# Substitutions in a minibinder against Zeta toxin

The target was bacterial Zeta toxin.

Target sequence: MPKLYIISGCNGAGKTTASYTILPEMLDCREFVNADEIARGISPFKPESVSIQAGKIMIERISNLMANGTDFAIETTLATKIYAKIIRYAQERGYKVTLLFFWLSMPNLAVERVKMRVASGGHNIEEKTIRRRYDIGIKNLFSLYIPLCEYWMIINNSTIPQELIAEGGKSMEPKIYNKTTYNKLINYERTGD

Starting binder sequence: MSEEEYREFRSKEIIAEVKRLVREHPAVREFVRRLLGGRELEEMNLEELMEVLSELHQKLFDMEIGKEIKRKRLIDDGKISPND

The predicted pose of the binder on its target:
């Protein structure tokens, strides 16, 4: 069965770092489709200006991977609903979807981690954007993405070692390892704006 | 160029780009209107304008993803050819 992996979490959640530690053991997967990388490949100096072209190329690449039955991964904050359409399209083609959500316990931690990344030469993201994506991503996770996925895991990446909060899937009742945190997440209310 | 001159130049550049994108993609007009929350682009500072442009780029990307998925489904179902 071909596999699609959704690597998700707010900006600064450590999605890339977790990918190097978790994904090789869970993924025999060599294909990572990243919209930001596509955009930078088209326009290295103004990647946002080619958003439409990047979207077209992304779907063409995904379609080709699926035609060959190749496993692949996509990275997202879940702060947009468009990845639900990608998930449904992959499932129509026989893919089983696994979603990993890397959670930070506070949006302030996300802001701090992006700031440290910028100090080390990384890309900056406005604080309001980080906070908004943090909130929307959690809400979309439960309202939209968890119901779609064959399997999902919620991982607290606030500290070392990482903490598995919960896991579940369409054919599996949720297994909850940290009830207090899980209940906060499923009942999540916007904290600002 | 002074910091103030740079910020004014950049702000004008972003305002023009947002207006151009809305003209070229009328379907995003309501989305942009909601982003502005009753304000005009010219009332916004540079940071706010950068966020509006970033959100507009994200919206355009999402719309293109949706169109391409619809197109690929039609191809997969044999209703159109890969070359349109």
């Amino acid at each position: 069965m071909p596999k699609l992996y959704i690597i998700s979490g707010c900006n600064g959640a450590g999605k890339t770092t977790a990918s190097y530690t978790i994904l090789p053991e869970m993924l025999d997967c060599r294909e990572f489709v990243n919209a930001d990388e596509i955009a930078r490949g088209i326009s290295p100096f103004k990647p946002e200006s080619v958003s439409i072209q990047a979207g077209k190329i992304m779907i063409e690449r995904i379609s080709n991977l699926m035609a060959n039955g190749t496993d692949f991964a996509i990275e997202t904050t879940l702060a947009t609903k468009i990845y639900a359409k990608i998930i449904r399209y992959a499932q129509e083609r026989g893919y089983k979807v696994t979603l990993l959500f890397f959670w930070l316990s506070m949006p302030n931690l996300a802001v701090e981690r992006v700031k440290m990344r910028v100090a080390s030469g990384g890309h900056n993201i406005e604080e309001k954007t980080i906070r908004r994506r943090y909130d929307i991503g959690i809400k979309n996770l439960f309202s939209l993405y968890i119901p779609l996925c064959e399997y999902w895991m919620i991982i607290n990446n606030s500290t070392i070692p990482q903490e598995l909060i919960a896991e579940g899937g369409k054919s599996m009742e949720p297994k909850i390892y940290n009830k207090t945190t899980y209940n906060k997440l499923i009942n999540y209310e916007r904290t600002g704006d | 160029m002074s910091e103030e001159e740079y910020r004014e130049f950049r702000s004008k550049e972003i305002i023009a780009e947002v207006k151009r994108l809305v003209r070229e993609h009328p379907a995003v007009r309501e989305f942009v209107r909601r982003l502005l929350g009753g304000r005009e682009l010219e009332e916004m500072n540079l940071e706010e304008l950068m966020e509006v442009l970033s959100e507009l780029h994200q919206k355009l990307f999402d719309m293109e993803i949706g169109k391409e998925i619809k197109r690929k489904r039609l191809i997969d179902d044999g209703k159109i050819s890969p070359n349109d």

All structures and outcomes described here were computed, and none was measured in an experiment.

## The target-facing side of binder helix 3

The first mutant combined E64F and E68D. In the starting binder, Glu64 lay against target Ile52 and Lys56, and Glu68 against target Lys56 and Ile59. The pair ranked lower, so the starting design remained the incumbent. The mutant could not be placed reliably on the target, which left no contacts to explain the loss.

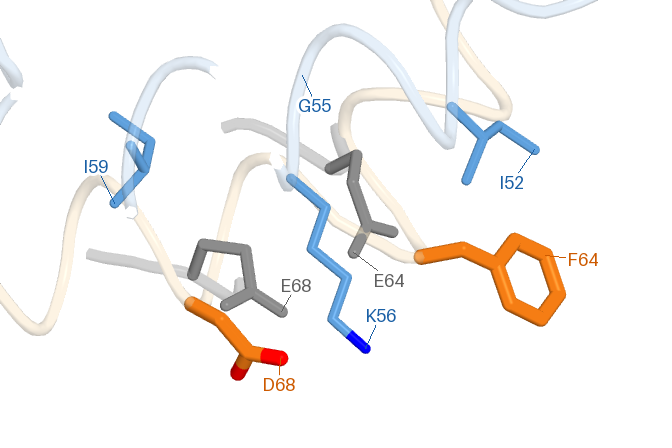
E64F and E68D laid onto the earlier pose near target Ile52, Lys56 and Ile59, with old side chains in gray, new ones in orange and target residues in blue. Here and below, any dashes link polar atoms that lie close in one sampled model; the discussion ignores those that don't recur across predictions.

Q58E altered binder Gln58, which had no consistent contact with the target. The result was a large predicted gain, and this mutant became the incumbent. Glu58 formed salt bridges with target Arg132 and Arg133, while binder Glu55 gave up its bridge to Arg132. Glutamate is nearly the same shape as glutamine, so the benefit probably came from placing a negative charge beside the arginines.

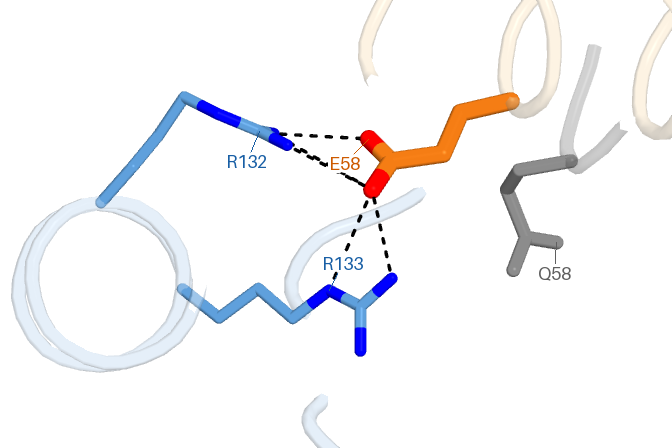
Q58E beside target Arg132 and Arg133.

S54A and K72M came next. Binder Ser54 had hydrogen-bonded to target Arg132, and binder Lys72 had touched target Tyr89 and formed a salt bridge with Glu60. Predicted affinity was far lower, and both substitutions were dropped. Ala54 only grazed target Thr129, while Met72 rested on target Ile59, Ser63 and Tyr89. Polar interactions disappeared at both sites and nearby packing shifted, but the loss could not be assigned to either substitution.

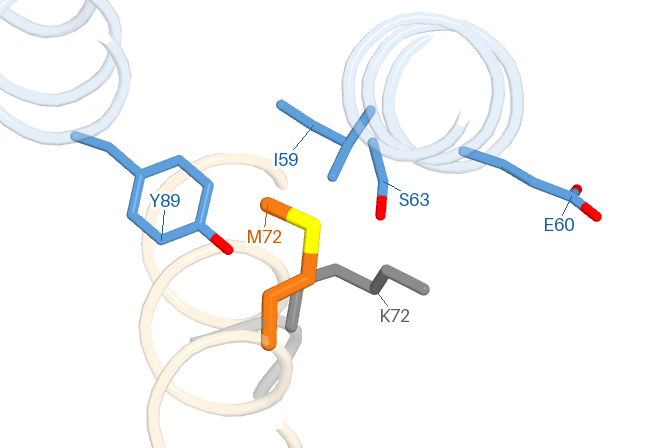
K72M among target Ile59, Glu60, Ser63 and Tyr89.

Another mutant paired K72R, at the lysine bridged to target Glu60, with D76W. Binder Asp76 had made a hydrogen bond to target Tyr89 and a salt bridge with Arg93. The mutant ranked far below the incumbent. Arg72 preserved the bridge to Glu60, whereas Trp76 lay against target Met66, Ala67 and Arg93 without the aspartate's polar interactions. Exchanging a small acid for a bulky ring seemed the likelier cause, although it was not tested alone.

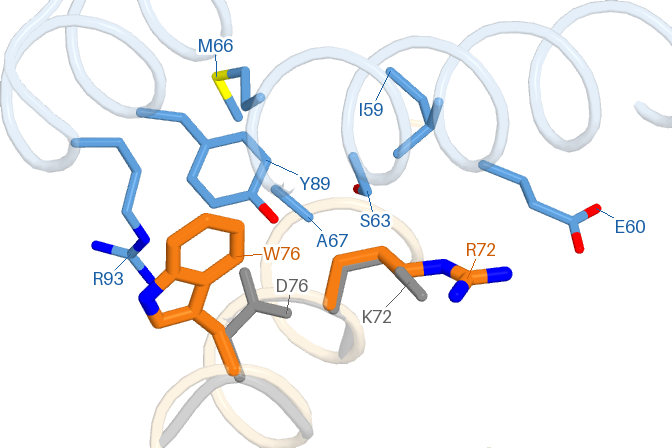
D76W and K72R with target Glu60, Met66, Ala67, Tyr89 and Arg93.

L53R and S54T changed adjacent binder residues: Leu53, which had no lasting target contact, and Ser54, the hydrogen-bond partner of target Arg132. Together they were predicted to stabilize the complex, and both were carried forward. Arg53 formed a salt bridge with target Glu48, while Thr54 merely brushed target Thr129, Arg132 and Arg133. The new charge pair may have contributed, but its effect was not separated from that of the threonine.

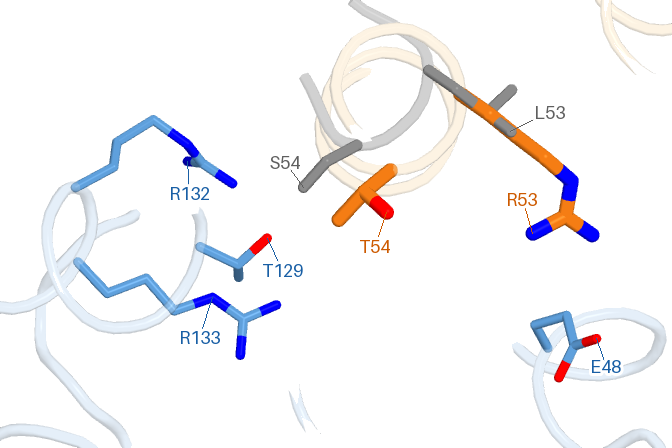
S54T and L53R near target Glu48, Thr129, Arg132 and Arg133.

## The hydrophobic patch around target Ile59 and Ile82

I65V was combined with G66E. Binder Ile65 had sat against target Gly55, Lys56, Ile59 and Ile82, while Gly66 scarcely reached target Ile82 and Lys85. Predicted affinity was higher, making this mutant the incumbent. Val65 contacted target Gly55, Ile59, Ile82 and Ile86, and Glu66 formed a salt bridge with target Lys85. Elsewhere, binder His25 met target Ile52, and binder His57 gained a hydrogen bond to target Ser51. The smaller valine may have fitted the patch more easily, and replacing glycine may have steadied the helix.

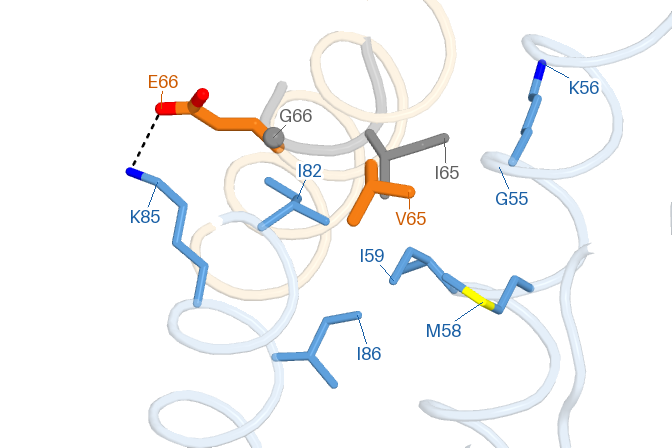
I65V and G66E with target Gly55, Ile59, Ile82, Lys85 and Ile86.

E68D and I69T shortened binder Glu68, which lay along target Lys56 and Ile59, and binder Ile69, which touched target Ile59, Lys85, Ile86 and Tyr89. A large predicted loss followed, and the incumbent stood. The binder adopted a different pose, with Asp68 hydrogen-bonded to target Ser43 and resting on Pro44 and Phe45, while Thr69 had no stable partner. Removing hydrophobic bulk at position 69 plausibly undermined the original pose, though E68D, also present in the first mutant, may have shared responsibility.

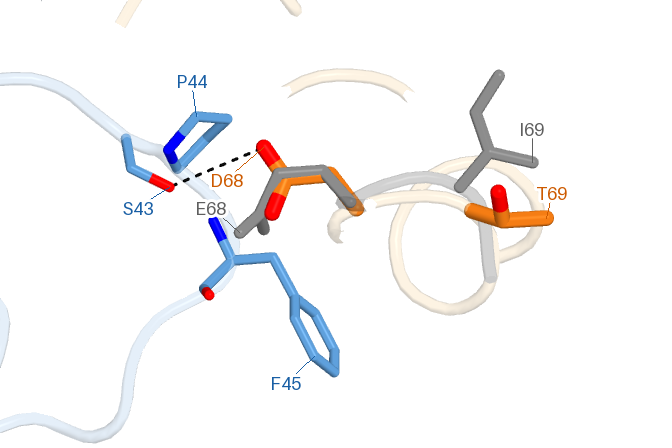
E68D and I69T, with the old binder laid onto the new pose, near target Ser43, Pro44 and Phe45.

E66R reversed the charge of the binder glutamate paired with target Lys85. Predicted affinity was essentially unchanged, and Glu66 was retained. Arg66 still leaned on Lys85 despite their like charges. The salt bridge therefore appeared to matter little, suggesting that the earlier gain owed more to Val65 or to the removal of glycine.

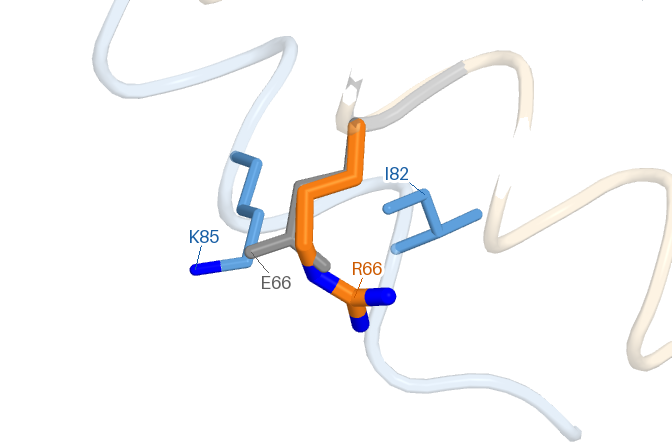
E66R beside target Ile82 and Lys85.

## The surface from target Glu48 to Arg133

E58D and L60I were both conservative substitutions. Binder Glu58 had bridged to target Arg132 and Arg133, and binder Leu60 had touched target Ile52. The mutant ranked lower and was set aside. Asp58 and Ile60 kept those same partners, so the contacts did not clearly explain the result. The shorter reach of aspartate was one possible cause, and another was that both new residues generally favor a helix less than those they replaced.

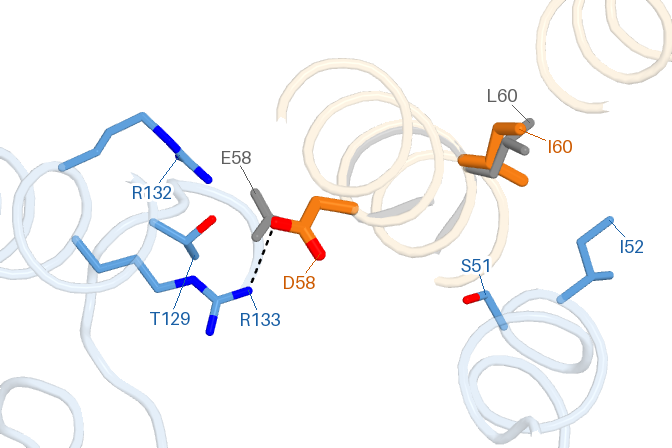
E58D and L60I with target Ile52, Arg132 and Arg133.

R53L restored the original leucine in place of the arginine bridged to target Glu48, and H57Y accompanied it. Binder His57 had contacted target Glu48, Ser49 and Ser51, hydrogen-bonding to Ser51 and the Glu48 backbone. This mutant ranked about level with the incumbent, which was kept. Leu53 made no regular contact, and Tyr57 lay on Glu48 and Ser49 without the hydrogen bonds. Either these polar interactions were dispensable or the tyrosine compensated for their loss.

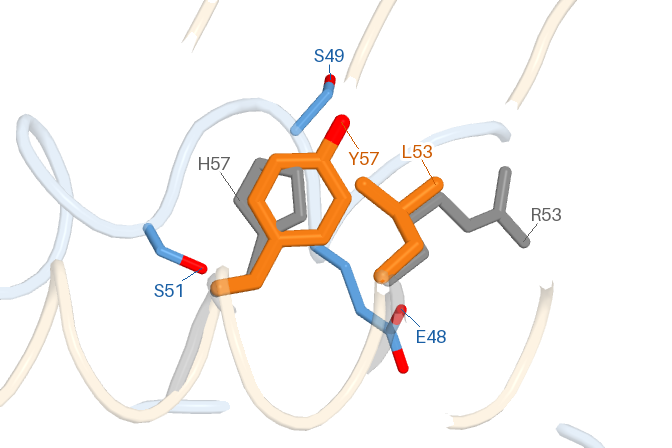
H57Y and R53L near target Glu48, Ser49 and Ser51.

E58V and F61L replaced the binder's partner for target Arg132 and Arg133, along with Phe61, whose ring nestled among target Ala35, Ser51, Ala54, Gly55 and Met58. The pair was predicted to destabilize the complex severely and was discarded. No dependable bound structure emerged. Valine cannot form salt bridges, and leucine probably covered the small target side chains less fully than the ring, but the share of each in the loss remained unknown.

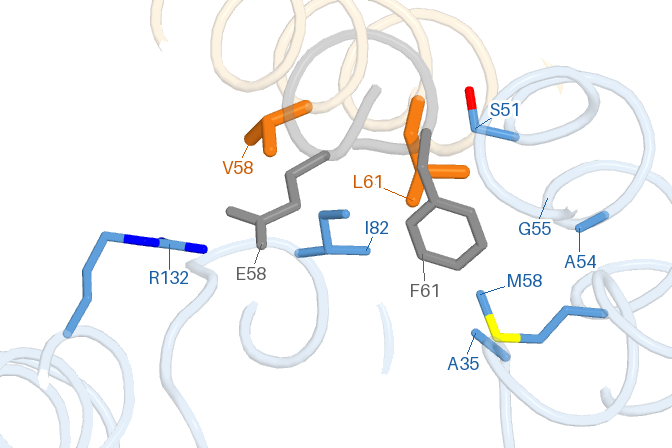
F61L and E58V with target Ala35, Ser51, Ala54, Gly55, Met58 and Arg132.

## The charged rim and the adjoining core

E55Q and K72Y removed the charges of binder Glu55 and Lys72, which in the incumbent formed salt bridges with target Arg132 and Glu60, respectively. There was no appreciable predicted gain or loss, and neither substitution was adopted. Gln55 stayed against Arg132, and Tyr72 lay across target Ile59, Glu60 and Ser63. Neither bridge seemed essential, so losing the one to Glu60 was unlikely to explain the earlier S54A and K72M result by itself.

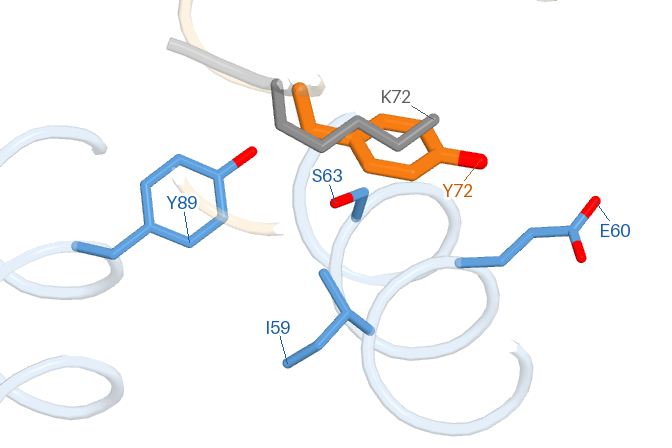
K72Y among target Ile59, Glu60, Ser63 and Tyr89.

In the next mutant, E51W accompanied E64M. Binder Glu51 had touched target Lys128, hydrogen-bonded to Thr129 and paired with Arg132, while binder Glu64 lay on target Ile52 and Lys56. Predicted affinity fell, and the incumbent stayed. Trp51 rested against target Glu126 and Lys128 without those polar bonds, and Met64 added a contact with target Gly55. Each substitution removed an acid from beside a basic target residue, which may have cost more than the new packing returned.

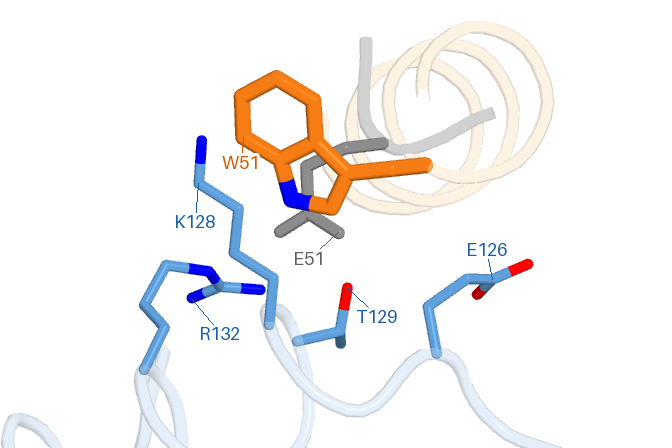
E51W near target Glu126, Lys128, Thr129 and Arg132.

R53G and V65L changed binder Arg53, the partner of target Glu48, and binder Val65, seated on target Gly55, Ile59, Ile82 and Ile86. The predicted loss was large, and neither was kept. Gly53 had no persistent contact, Leu65 no longer touched Ile86, and binder Glu55 lost its bridge to target Arg132. Because the Glu48 bridge had been removed before without a net penalty, the likelier causes were glycine loosening the helix or leucine's shape fitting the patch poorly.

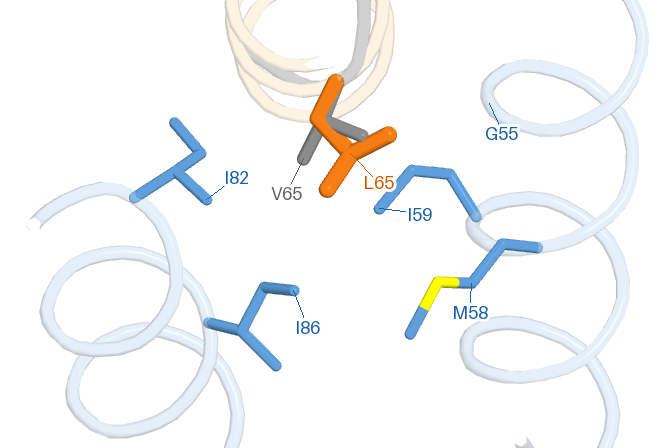
V65L with target Gly55, Met58, Ile59, Ile82 and Ile86.

E55K, made alone, put a positive charge where binder Glu55 had paired with target Arg132. The ranking hardly moved, so Glu55 remained. Lys55 still lay against the arginine. Binder Glu51 switched its salt bridge from target Arg132 to Lys128, and binder Glu13 paired with target Lys46. Such rearrangements may have offset any repulsion.

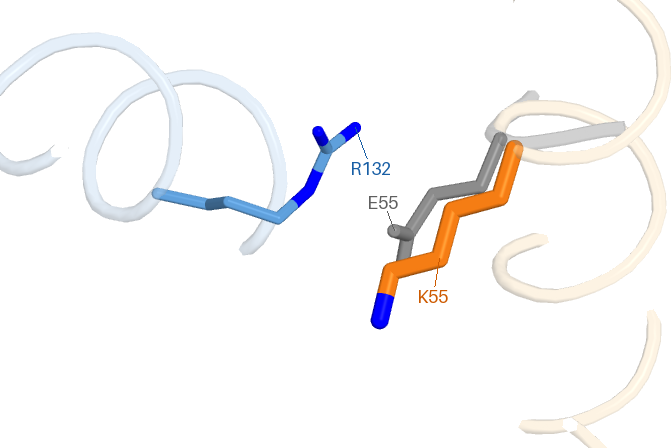
E55K beside target Arg132.

D62H was then combined with V65L. Binder Asp62 had hydrogen-bonded to target Thr80 and touched Ile82, part of the isoleucine patch under binder Val65. The mutant ranked far lower and was not carried forward. Its placement on the target was too uncertain for contacts to be read. Larger side chains may have crowded this surface, and both mutants containing Leu65 had fared badly, but that substitution was never isolated.

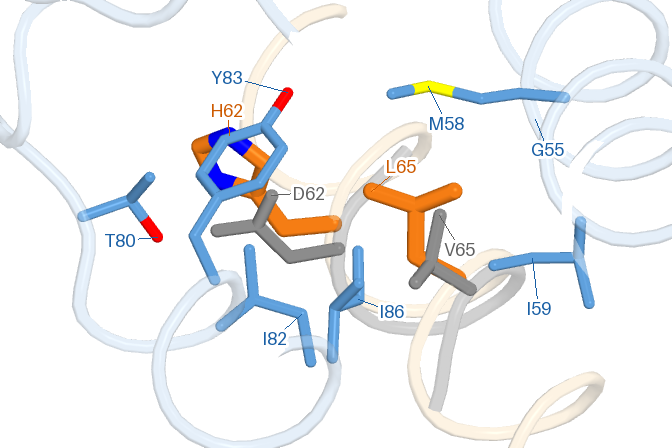
V65L and D62H with target Ile59, Thr80, Ile82, Tyr83 and Ile86.

E64R reversed the charge of binder Glu64, next to target Ile52 and Lys56. It was predicted to destabilize the complex, and the glutamate was retained. Arg64 kept those neighbors and also reached target Gly55, so extra contact did not mean a better design. An acid probably suited the surroundings of Lys56 even without a defined salt bridge, in keeping with the lower ranks of the mutants carrying Phe64 or Met64.

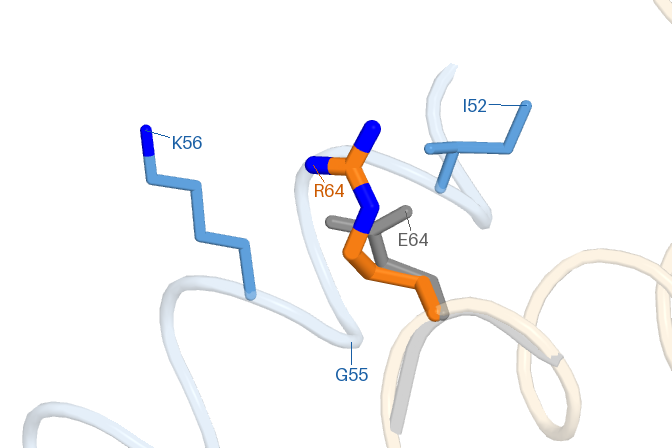
E64R near target Ile52, Gly55 and Lys56.

H57Y and K72R were tried together. Binder His57 had hydrogen-bonded to target Glu48 and Ser51, and binder Lys72 had bridged to target Glu60 while touching Ser63 and Tyr89. Predicted affinity stayed about the same, leaving the incumbent in place. Tyr57 contacted target Glu48, Ser49 and Ser51 without hydrogen bonds, although binder Thr54 gained one to Glu48. Arg72 kept Ser63 and Tyr89 but lost Glu60. Both positions appeared tolerant, which strengthened the suspicion that D76W had caused the loss when paired with K72R.

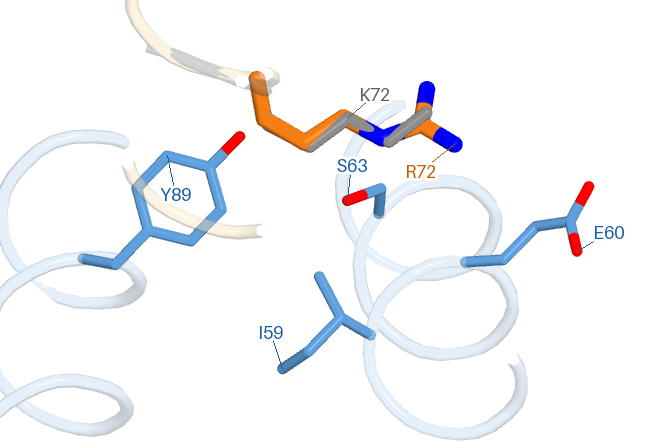
K72R among target Ile59, Glu60, Ser63 and Tyr89.

## The interface as a whole

The best design carried L53R, S54T, Q58E, I65V and G66E. It ranked far higher than the start, and its interface was predicted with confidence.

Final binder sequence: MSEEEYREFRSKEIIAEVKRLVREHPAVREFVRRLLGGRELEEMNLEELMEVRTELHEKLFDMEVEKEIKRKRLIDDGKISPND

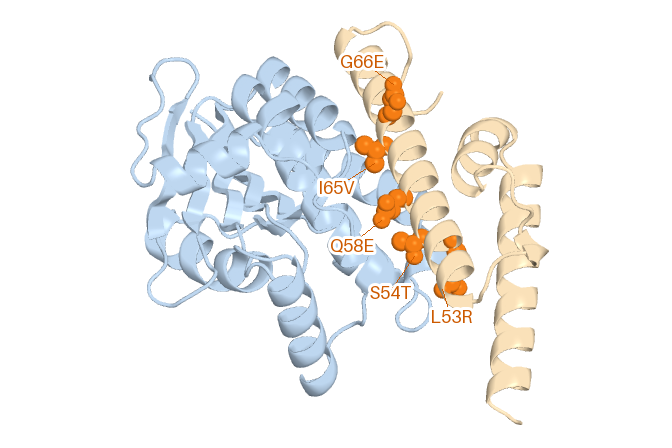
The final complex, with the target in pale blue, the binder in pale orange and side chains that differ from the start as orange spheres.

The predictions favored a binder helix with a hydrophobic center flanked by well-placed acids. The clearest preference was for glutamate at binder position 58, facing target Arg132 and Arg133. A single substitution also supported binder Glu64 beside target Lys56. Paired substitutions suggested, less firmly, keeping binder Glu51 near target Thr129 and Arg132, Asp62 at target Thr80, and Asp76 at target Tyr89 and Arg93.

In the center, also on evidence from pairs, the favored binder had aromatic Phe61 over the small target residues around Gly55, with compact, branched Val65 and hydrophobic Ile69 against the target's isoleucine patch. Binder positions 55 and 66 tolerated charge reversal, 57 accepted tyrosine, and 72 accepted tyrosine or arginine, so a modelled salt bridge or hydrogen bond was not always an important one.

The predictions argued against reversing the charge at binder position 64. They also disfavored combinations that shortened or removed the acid at 58, shortened Glu68, put rings in place of the acids at 51, 62 or 76, reduced the side chains at 61 or 69, introduced Leu65 or Gly53, or joined Ala54 with Met72.